Biochemist: The target is ribose 5-phosphate isomerase A from Bacillaceae.

Target sequence: MAKELGNPLISFSEIESIVIAIDGADEVNLELELIKGDDGALLREKIIARAAKKFIVIADSSKRVEKLGAFRLPVEVIPFGYEMTVKHIRAIGLVPEIRLNRENPFITENGNYIFGCEISEHVQPERLERMLNVIPGVVENGLFIGMTDLVITLNLEKMLSC

Starting minibinder: MEFSPIWILIFQDKKTGEYKVEAGLNNVDEDDVDEAIEEYEKAGFKVLAIFKGEALYSKENSKAILEALEELVEILEEL

Predicted structure:
């Protein structure tokens, strides 16, 4: 009798499939790699992007970068033991700073903190993404690697009239 | 990988307000765009927007990407 009171959660198990997911990005490079997470929703965004048959990104052309990392990399961290988790993040060469909402830590929809991380210009995004996700207490990070199928950039300041 | 041209055209039915969207990758030139505009205007649509952009995708997946673009077009028409 595990759920006698009927707690009906809408879950992915009730969805047949996700054909296409459409989202933005904070940075996009020429390898279809992204930084996302300025809005604090990176975990749910990555779950959806990974589950979709096709993941399409639409962004202003200003989001193009040669190297990822001008935008500080968001890393979602559980609150329990975060001080030790941050030490481990720093030990791999990042410079983490907790995201604030006014005077208090920003809290994600999942109940977690976000640390904005400065990354070295010499880091390889694919390797960094894996290194972060093996740290106990890290939930996910803003590097979207190997899951973007199409990027469309538009220059929203310049409308085609000719 | 490198960016390549993409065109997105948005039309609206003058009577119903229904949206139609056309998109093309690479081999779509200005003559193709002009032809599409003429055909939609004859059918009672007005041109709302002409977007010229750039697309990045793996060329080895071009067929699957065209299918994904068609799905995107359908989504845009429902907005």
């Amino acid at each position: 009798m595990a759920k006698e009171l009927g707690n009906p959660l809408i879950s992915f198990s009730e969805i047949e499939s996700i054909v296409i997911a459409i989202d933005g990005a904070d940075e996009v490079n020429l390898e279809l790699e992204l930084i996302k997470g300025d809005d604090g929703a990176l975990l749910r965004e990555k779950i959806i992007a990974r589950a979709a048959k096709k993941f399409i990104v639409i962004a202003d052309s200003s989001k193009r970068v040669e190297k990822l990392g001008a935008f500080r990399l968001p890393v979602e961290v559980i609150p329990f033991g975060y001080e030790m988790t941050v030490k481990h993040i720093r030990a791999i060469g990042l410079v983490p700073e907790i995201r604030l909402n006014r005077e208090n830590p920003f809290i994600t929809e999942n109940g977690n903190y976000i640390f904005g991380c400065e990354i070295s210009e010499h880091v390889q995004p694919e390797r960094l993404e894996r290194m972060l996700n093996v740290i106990p207490g890290v939930v996910e990070n803003g590097l979207f690697i190997g899951m973007t199928d199409l990027v469309i950039t538009l220059n929203l300041e310049k409308m085609l009239s000719c | 990988m490198e960016f390549s041209p993409i065109w997105i055209l948005i039309f609206q039915d003058k009577k119903t307000g229904e949206y139609k969207v056309e998109a093309g990758l690479n081999n779509v030139d200005e003559d193709d765009v002009d032809e599409a505009i003429e055909e939609y205007e004859k059918a009672g649509f007005k041109v709302l927007a002409i977007f010229k952009g750039e697309a990045l995708y793996s060329k080895e997946n071009s067929k699957a990407i065209l299918e994904a673009l068609e799905e995107l077009v359908e989504i845009l028409e429902e907005l």

Structural biologist: Every structure and binding outcome here is computed rather than measured.

Biochemist: Take I50L/L56M/A64L. In the binder's third strand, I50 rests on target L160, while L56 contacts target L30 and L32 and hydrogen-bonds to the V151 backbone. A64, in the second helix, grazes target K54. Is the predicted effect on affinity enhancing, neutral or detrimental?

Structural biologist: Enhancing, so this becomes the parent sequence. The pose shifts, and L50 makes backbone hydrogen bonds with target E157 and K158. M56 keeps its backbone bond and lies against target R64 and V151, while L64 reaches target K54, I56 and L150. Better strand pairing and a fuller hydrophobic contact probably help, though the mutations can't be credited separately.

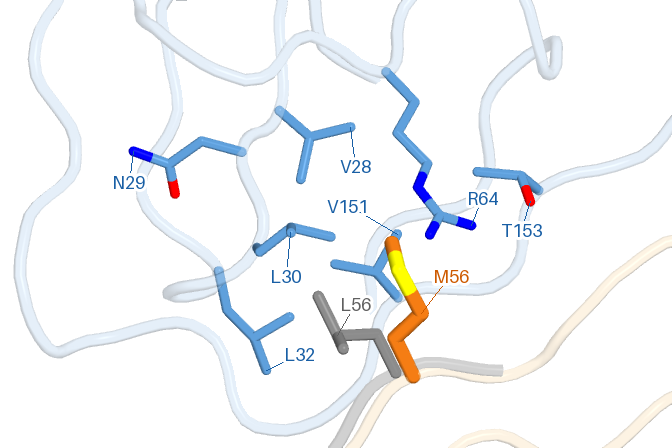
L56M near target L32, R64 and V151, with the old side chain gray, the new one orange and target residues blue. Each close-up shows one of several predicted models, with close polar atoms joined by dashes; the discussion ignores those that don't recur across predictions.

Biochemist: In V47G/L48E/A55G, all in the third strand, V47 contacts target L160, L48 bonds to its backbone, and A55 brushes target L150 through I152. Does the model show enhanced affinity over the parent?

Structural biologist: No, greatly diminished, with no reliable pose. Glycines may loosen the pairing strand, and glutamate replaces a hydrophobic side chain with a charge.

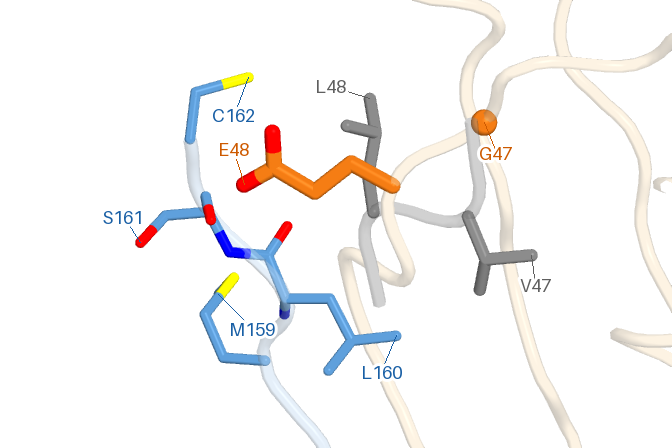
V47G and L48E laid onto the parent's pose, beside target M159 through C162.

Biochemist: Consider K52L/E54Q/Y57F. Binder K52 touches target E157 and bonds to the N155 backbone, E54 forms a salt bridge with target R64, and Y57 contacts target L150. Which way does predicted affinity move?

Structural biologist: Downward. The backbone pairing survives and F57 still meets target L150, but L52 loses target E157 and Q54 offers target R64 only a hydrogen bond. Giving up complementary charges is a plausible cause.

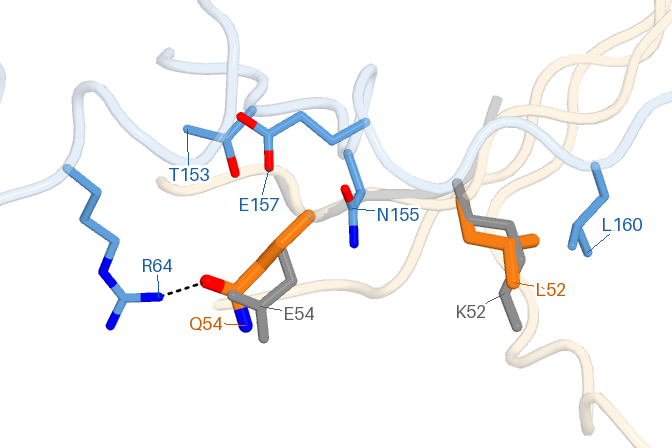
E54Q and K52L with target R64, T153, N155 and E157.

Biochemist: With A49I/A55N, binder A49 sits against target M159, and A55 only skims target L150 through I152. How would you classify the predicted effect?

Structural biologist: Strongly detrimental; no dependable complex emerges. Larger side chains may crowd the paired strands, and asparagine is a poor strand former.

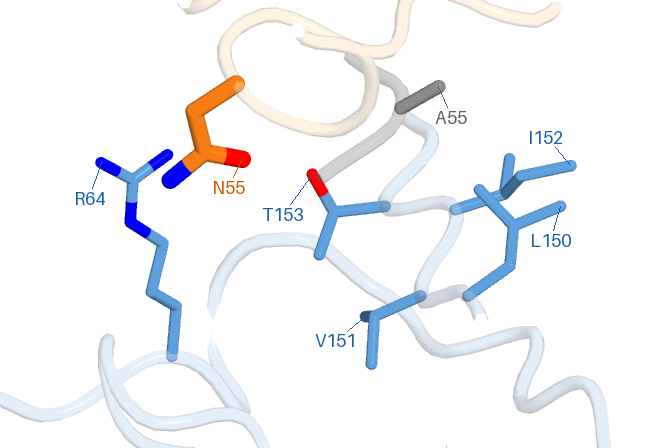
A55N laid onto the parent's pose, near target R64 and L150 through T153.

Biochemist: Binder G53, midway along that strand, lightly touches target T153 and L154. Is G53L predicted to bind better than the parent?

Structural biologist: No, far worse, and its placement is uncertain. There may be no room for leucine there.

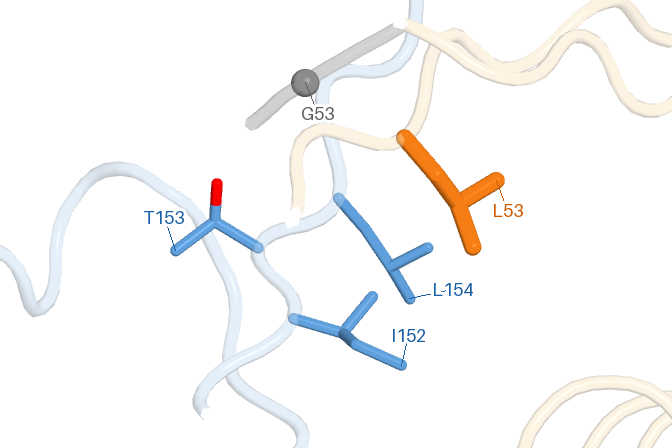
G53L beside target I152, T153 and L154.

Biochemist: Where does computed affinity go with G53H, at that same spot by target T153 and L154?

Structural biologist: Sharply downward, again without a trustworthy pose. Polar and hydrophobic replacements both fail, suggesting that glycine's small size or backbone freedom matters.

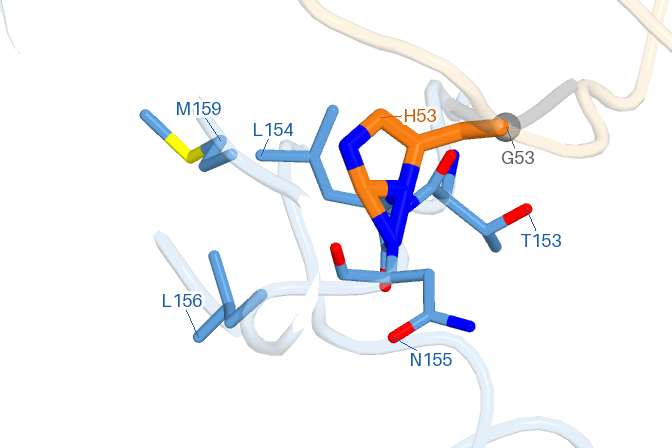
G53H with target T153 through L156 and M159.

Biochemist: In A49D/L50I/M56S, binder A49 contacts target M159, L50 pairs with target E157 and K158, and M56 lies on target R64 and V151. Enhancing, neutral or detrimental in the model?

Structural biologist: Very detrimental. The pose shifts, D49 hardly reaches the target, and I50 has no lasting contact. S56 bonds to the target V151 backbone and touches L32, but no longer covers R64. Lost pairing and reduced packing probably both contribute.

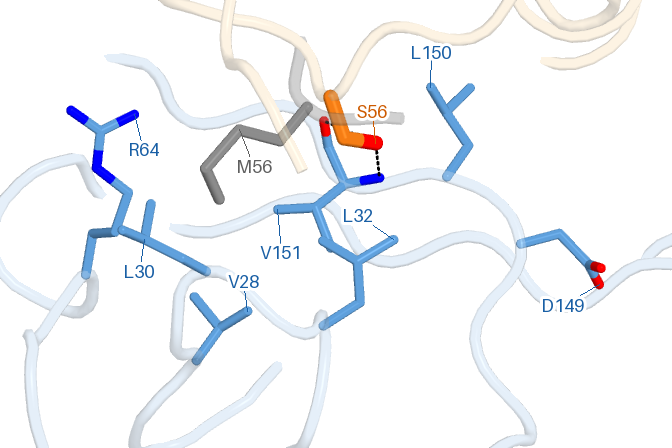
M56S among target L30, L32, R64 and V151.

Biochemist: Now L50M/F51T/E71F. Binder L50 pairs with target E157 and K158, F51 rests on target N155 and L156, and E71, in the second helix, grazes target I22. Is enhanced affinity expected?

Structural biologist: No, it is much diminished. F71 gains packing on target I22, and T51 bonds to the target N155 backbone and touches M159. But M50 loses the backbone pairing and the ring at 51 is gone, which may outweigh those gains.

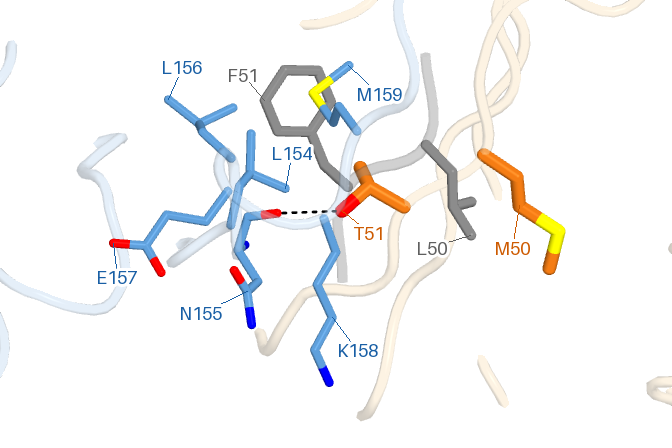
F51T and L50M along target L154 through M159.

Biochemist: Take I6L/S58P/E71L. In the binder's first strand, I6 contacts target I152 and L154. Loop residue S58 brushes target D149, and E71 brushes target I22. Which direction does predicted affinity take?

Structural biologist: Upward, and all three mutations carry forward. L6 keeps target I152, P58 stays peripheral, and L71 settles on target I20. Leucine should suit that hydrophobic patch better than glutamate, and proline may stiffen the loop, but neither is isolated.

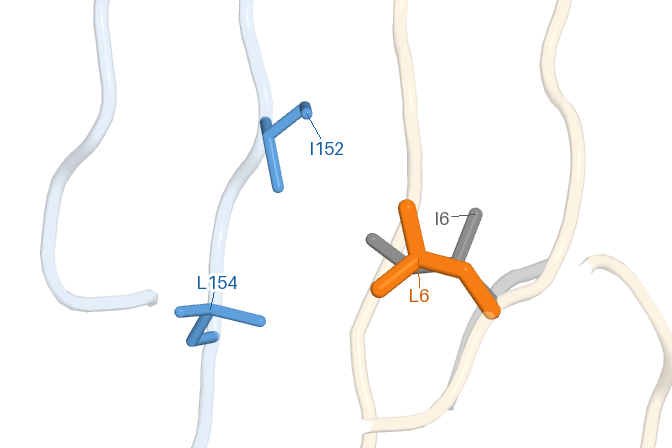
I6L beside target I152 and L154.

Biochemist: On this parent, binder G53 still just touches target T153 and L154. How does the prediction classify G53H here?

Structural biologist: Severely detrimental, with no credible pose. The apparent need for glycine persists.

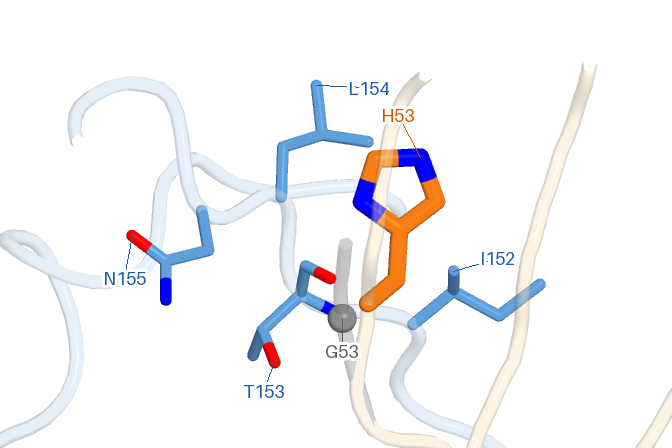
G53H alongside target I152 through N155.

Biochemist: Binder V47 lies against target L160. Does V47P show enhanced affinity in the model?

Structural biologist: Yes, enhanced, and it joins the parent sequence. P47 keeps target L160 and adds backbone hydrogen bonding with target S161, although binder A49 draws away from target M159. Proline may hold this end of the strand in a shape suited to pairing.

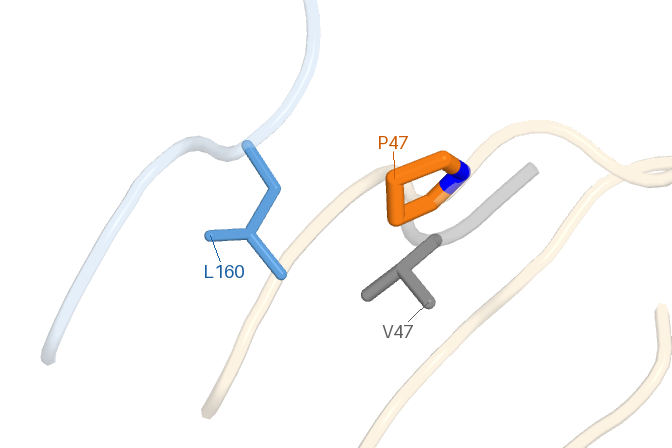
V47P next to target L160.

Biochemist: In A49Q/K52R/L64E, binder A49 skims target L156 and its neighbors, K52 forms a salt bridge with target E157, and L64 covers target K54, I56 and L150. Where does predicted affinity go?

Structural biologist: Steeply downward. Q49 reaches target L156 and R52 preserves the salt bridge, but E64 retains only target K54. Binder N61 also loses its hydrogen bond to that lysine. I suspect the charge placed on a hydrophobic patch, though the other mutations may contribute.

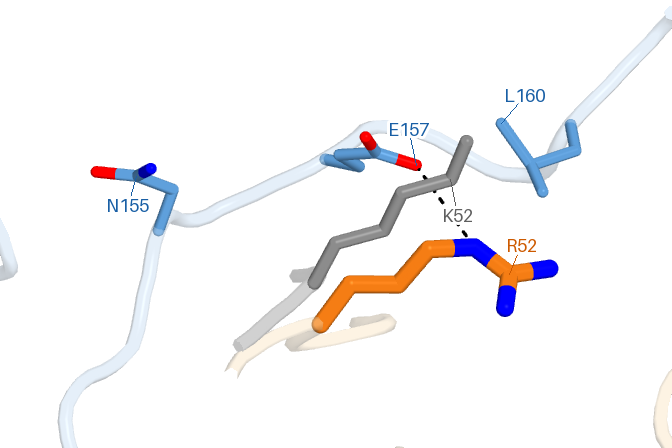
K52R with target N155, E157 and L160.

Biochemist: Then A49D/M56S/L64K. Binder A49 and L64 start as just described, and M56 contacts target L32, R64 and V151. What class of effect is predicted?

Structural biologist: Strongly detrimental. D49 touches target L156, S56 trades its packing for a hydrogen bond to target R64, and K64 scarcely meets target K54. Variants with either charge at binder position 64 lose target I56 and L150, consistent with a need for hydrophobic bulk.

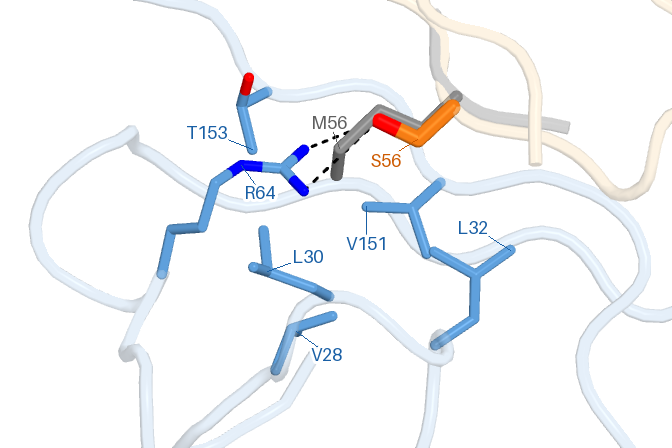
M56S near target L32, R64, V151 and T153.

Biochemist: Binder A49 has only glancing contact with target L156 and K158 through L160. Is A49P predicted to outdo the parent?

Structural biologist: No, it is comparable, so alanine stays. P49 makes no persistent contact. Binder L48 loses its backbone bond to target L160 while F51 gains target K158 and M159, so the changes may cancel.

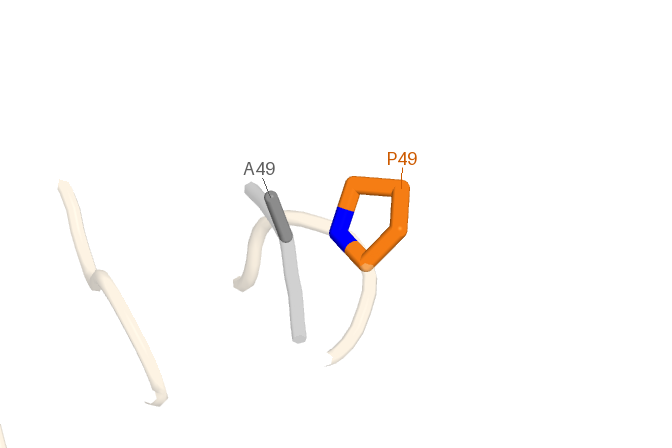
A49P with the old binder laid onto the new pose and no target residue close enough to draw.

Biochemist: For E35K/I65K, binder E35 in the first helix makes no regular target contact, and I65 in the second grazes target L150. Which way does computed affinity move?

Structural biologist: Upward, so both are kept. Neither lysine adds a contact, although binder L72 now meets target I152. The contacts don't really explain this gain.

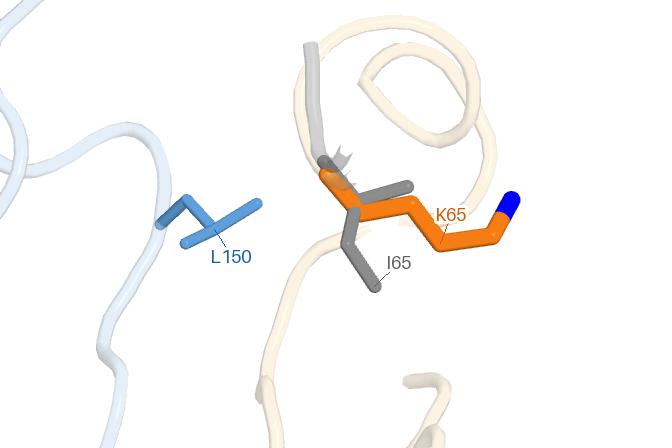
I65K near target L150.

Biochemist: In K52H/L72W, binder K52 contacts target E157 and pairs with N155, while L72, in the second helix, sits on target I58 and I152. Is the modelled effect enhancing, neutral or detrimental?

Structural biologist: Detrimental. H52 keeps the backbone bond but loses target E157, and W72 keeps target I58 but loses I152. Histidine is shorter than lysine and mostly uncharged, and tryptophan may fit poorly; either could be responsible.

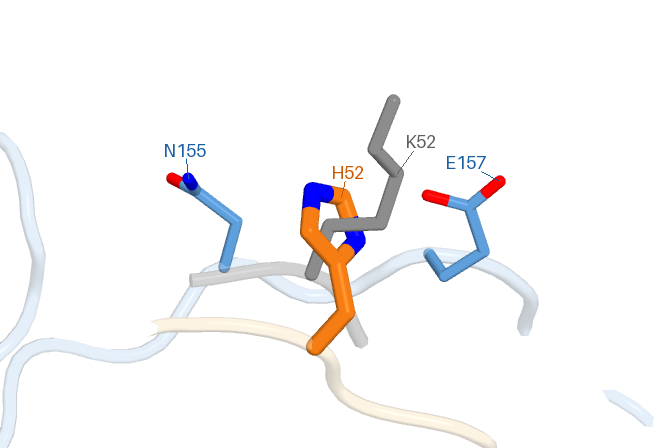
K52H beside target N155 and E157.

Biochemist: Which design is best overall?

Structural biologist: The one carrying I6L/E35K/V47P/I50L/L56M/S58P/A64L/I65K/E71L. It is predicted to bind far better than the start, with a confidently modelled interface.

Final sequence: MEFSPLWILIFQDKKTGEYKVEAGLNNVDEDDVDKAIEEYEKAGFKPLALFKGEAMYPKENSKLKLEALELLVEILEEL

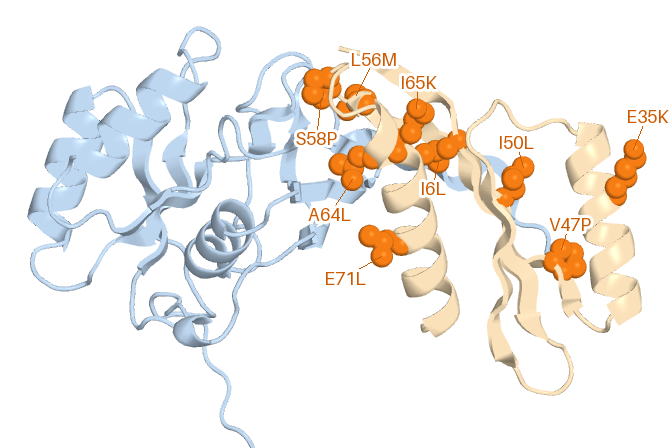
The final complex, with the target pale blue, the binder pale orange and side chains differing from the start as orange spheres.

Biochemist: What does this target want from a binder?

Structural biologist: The predictions favor a strand whose backbone pairs along target V151 through L160, using binder positions 48, 50, 52, 54 and 56. They favor proline at 47, leucine at 50 and glycine at 53, with hydrophobic bulk at 51 and 56. A positive side chain at 52 faces target E157, and glutamate at 54 meets target R64.

Alongside that strand, they favor leucines at binder positions 64, 71 and 72, covering target I20, I22, I56, I58, L150 and I152. Binder L6 and I8 add packing on target I152 and L154.

Above all, they argue against bulky replacements for binder G53. On the less certain evidence of combined mutations, avoid charge at 64, serine at 56, replacing A55, large or charged residues at 49, and removing the charges at 52 and 54.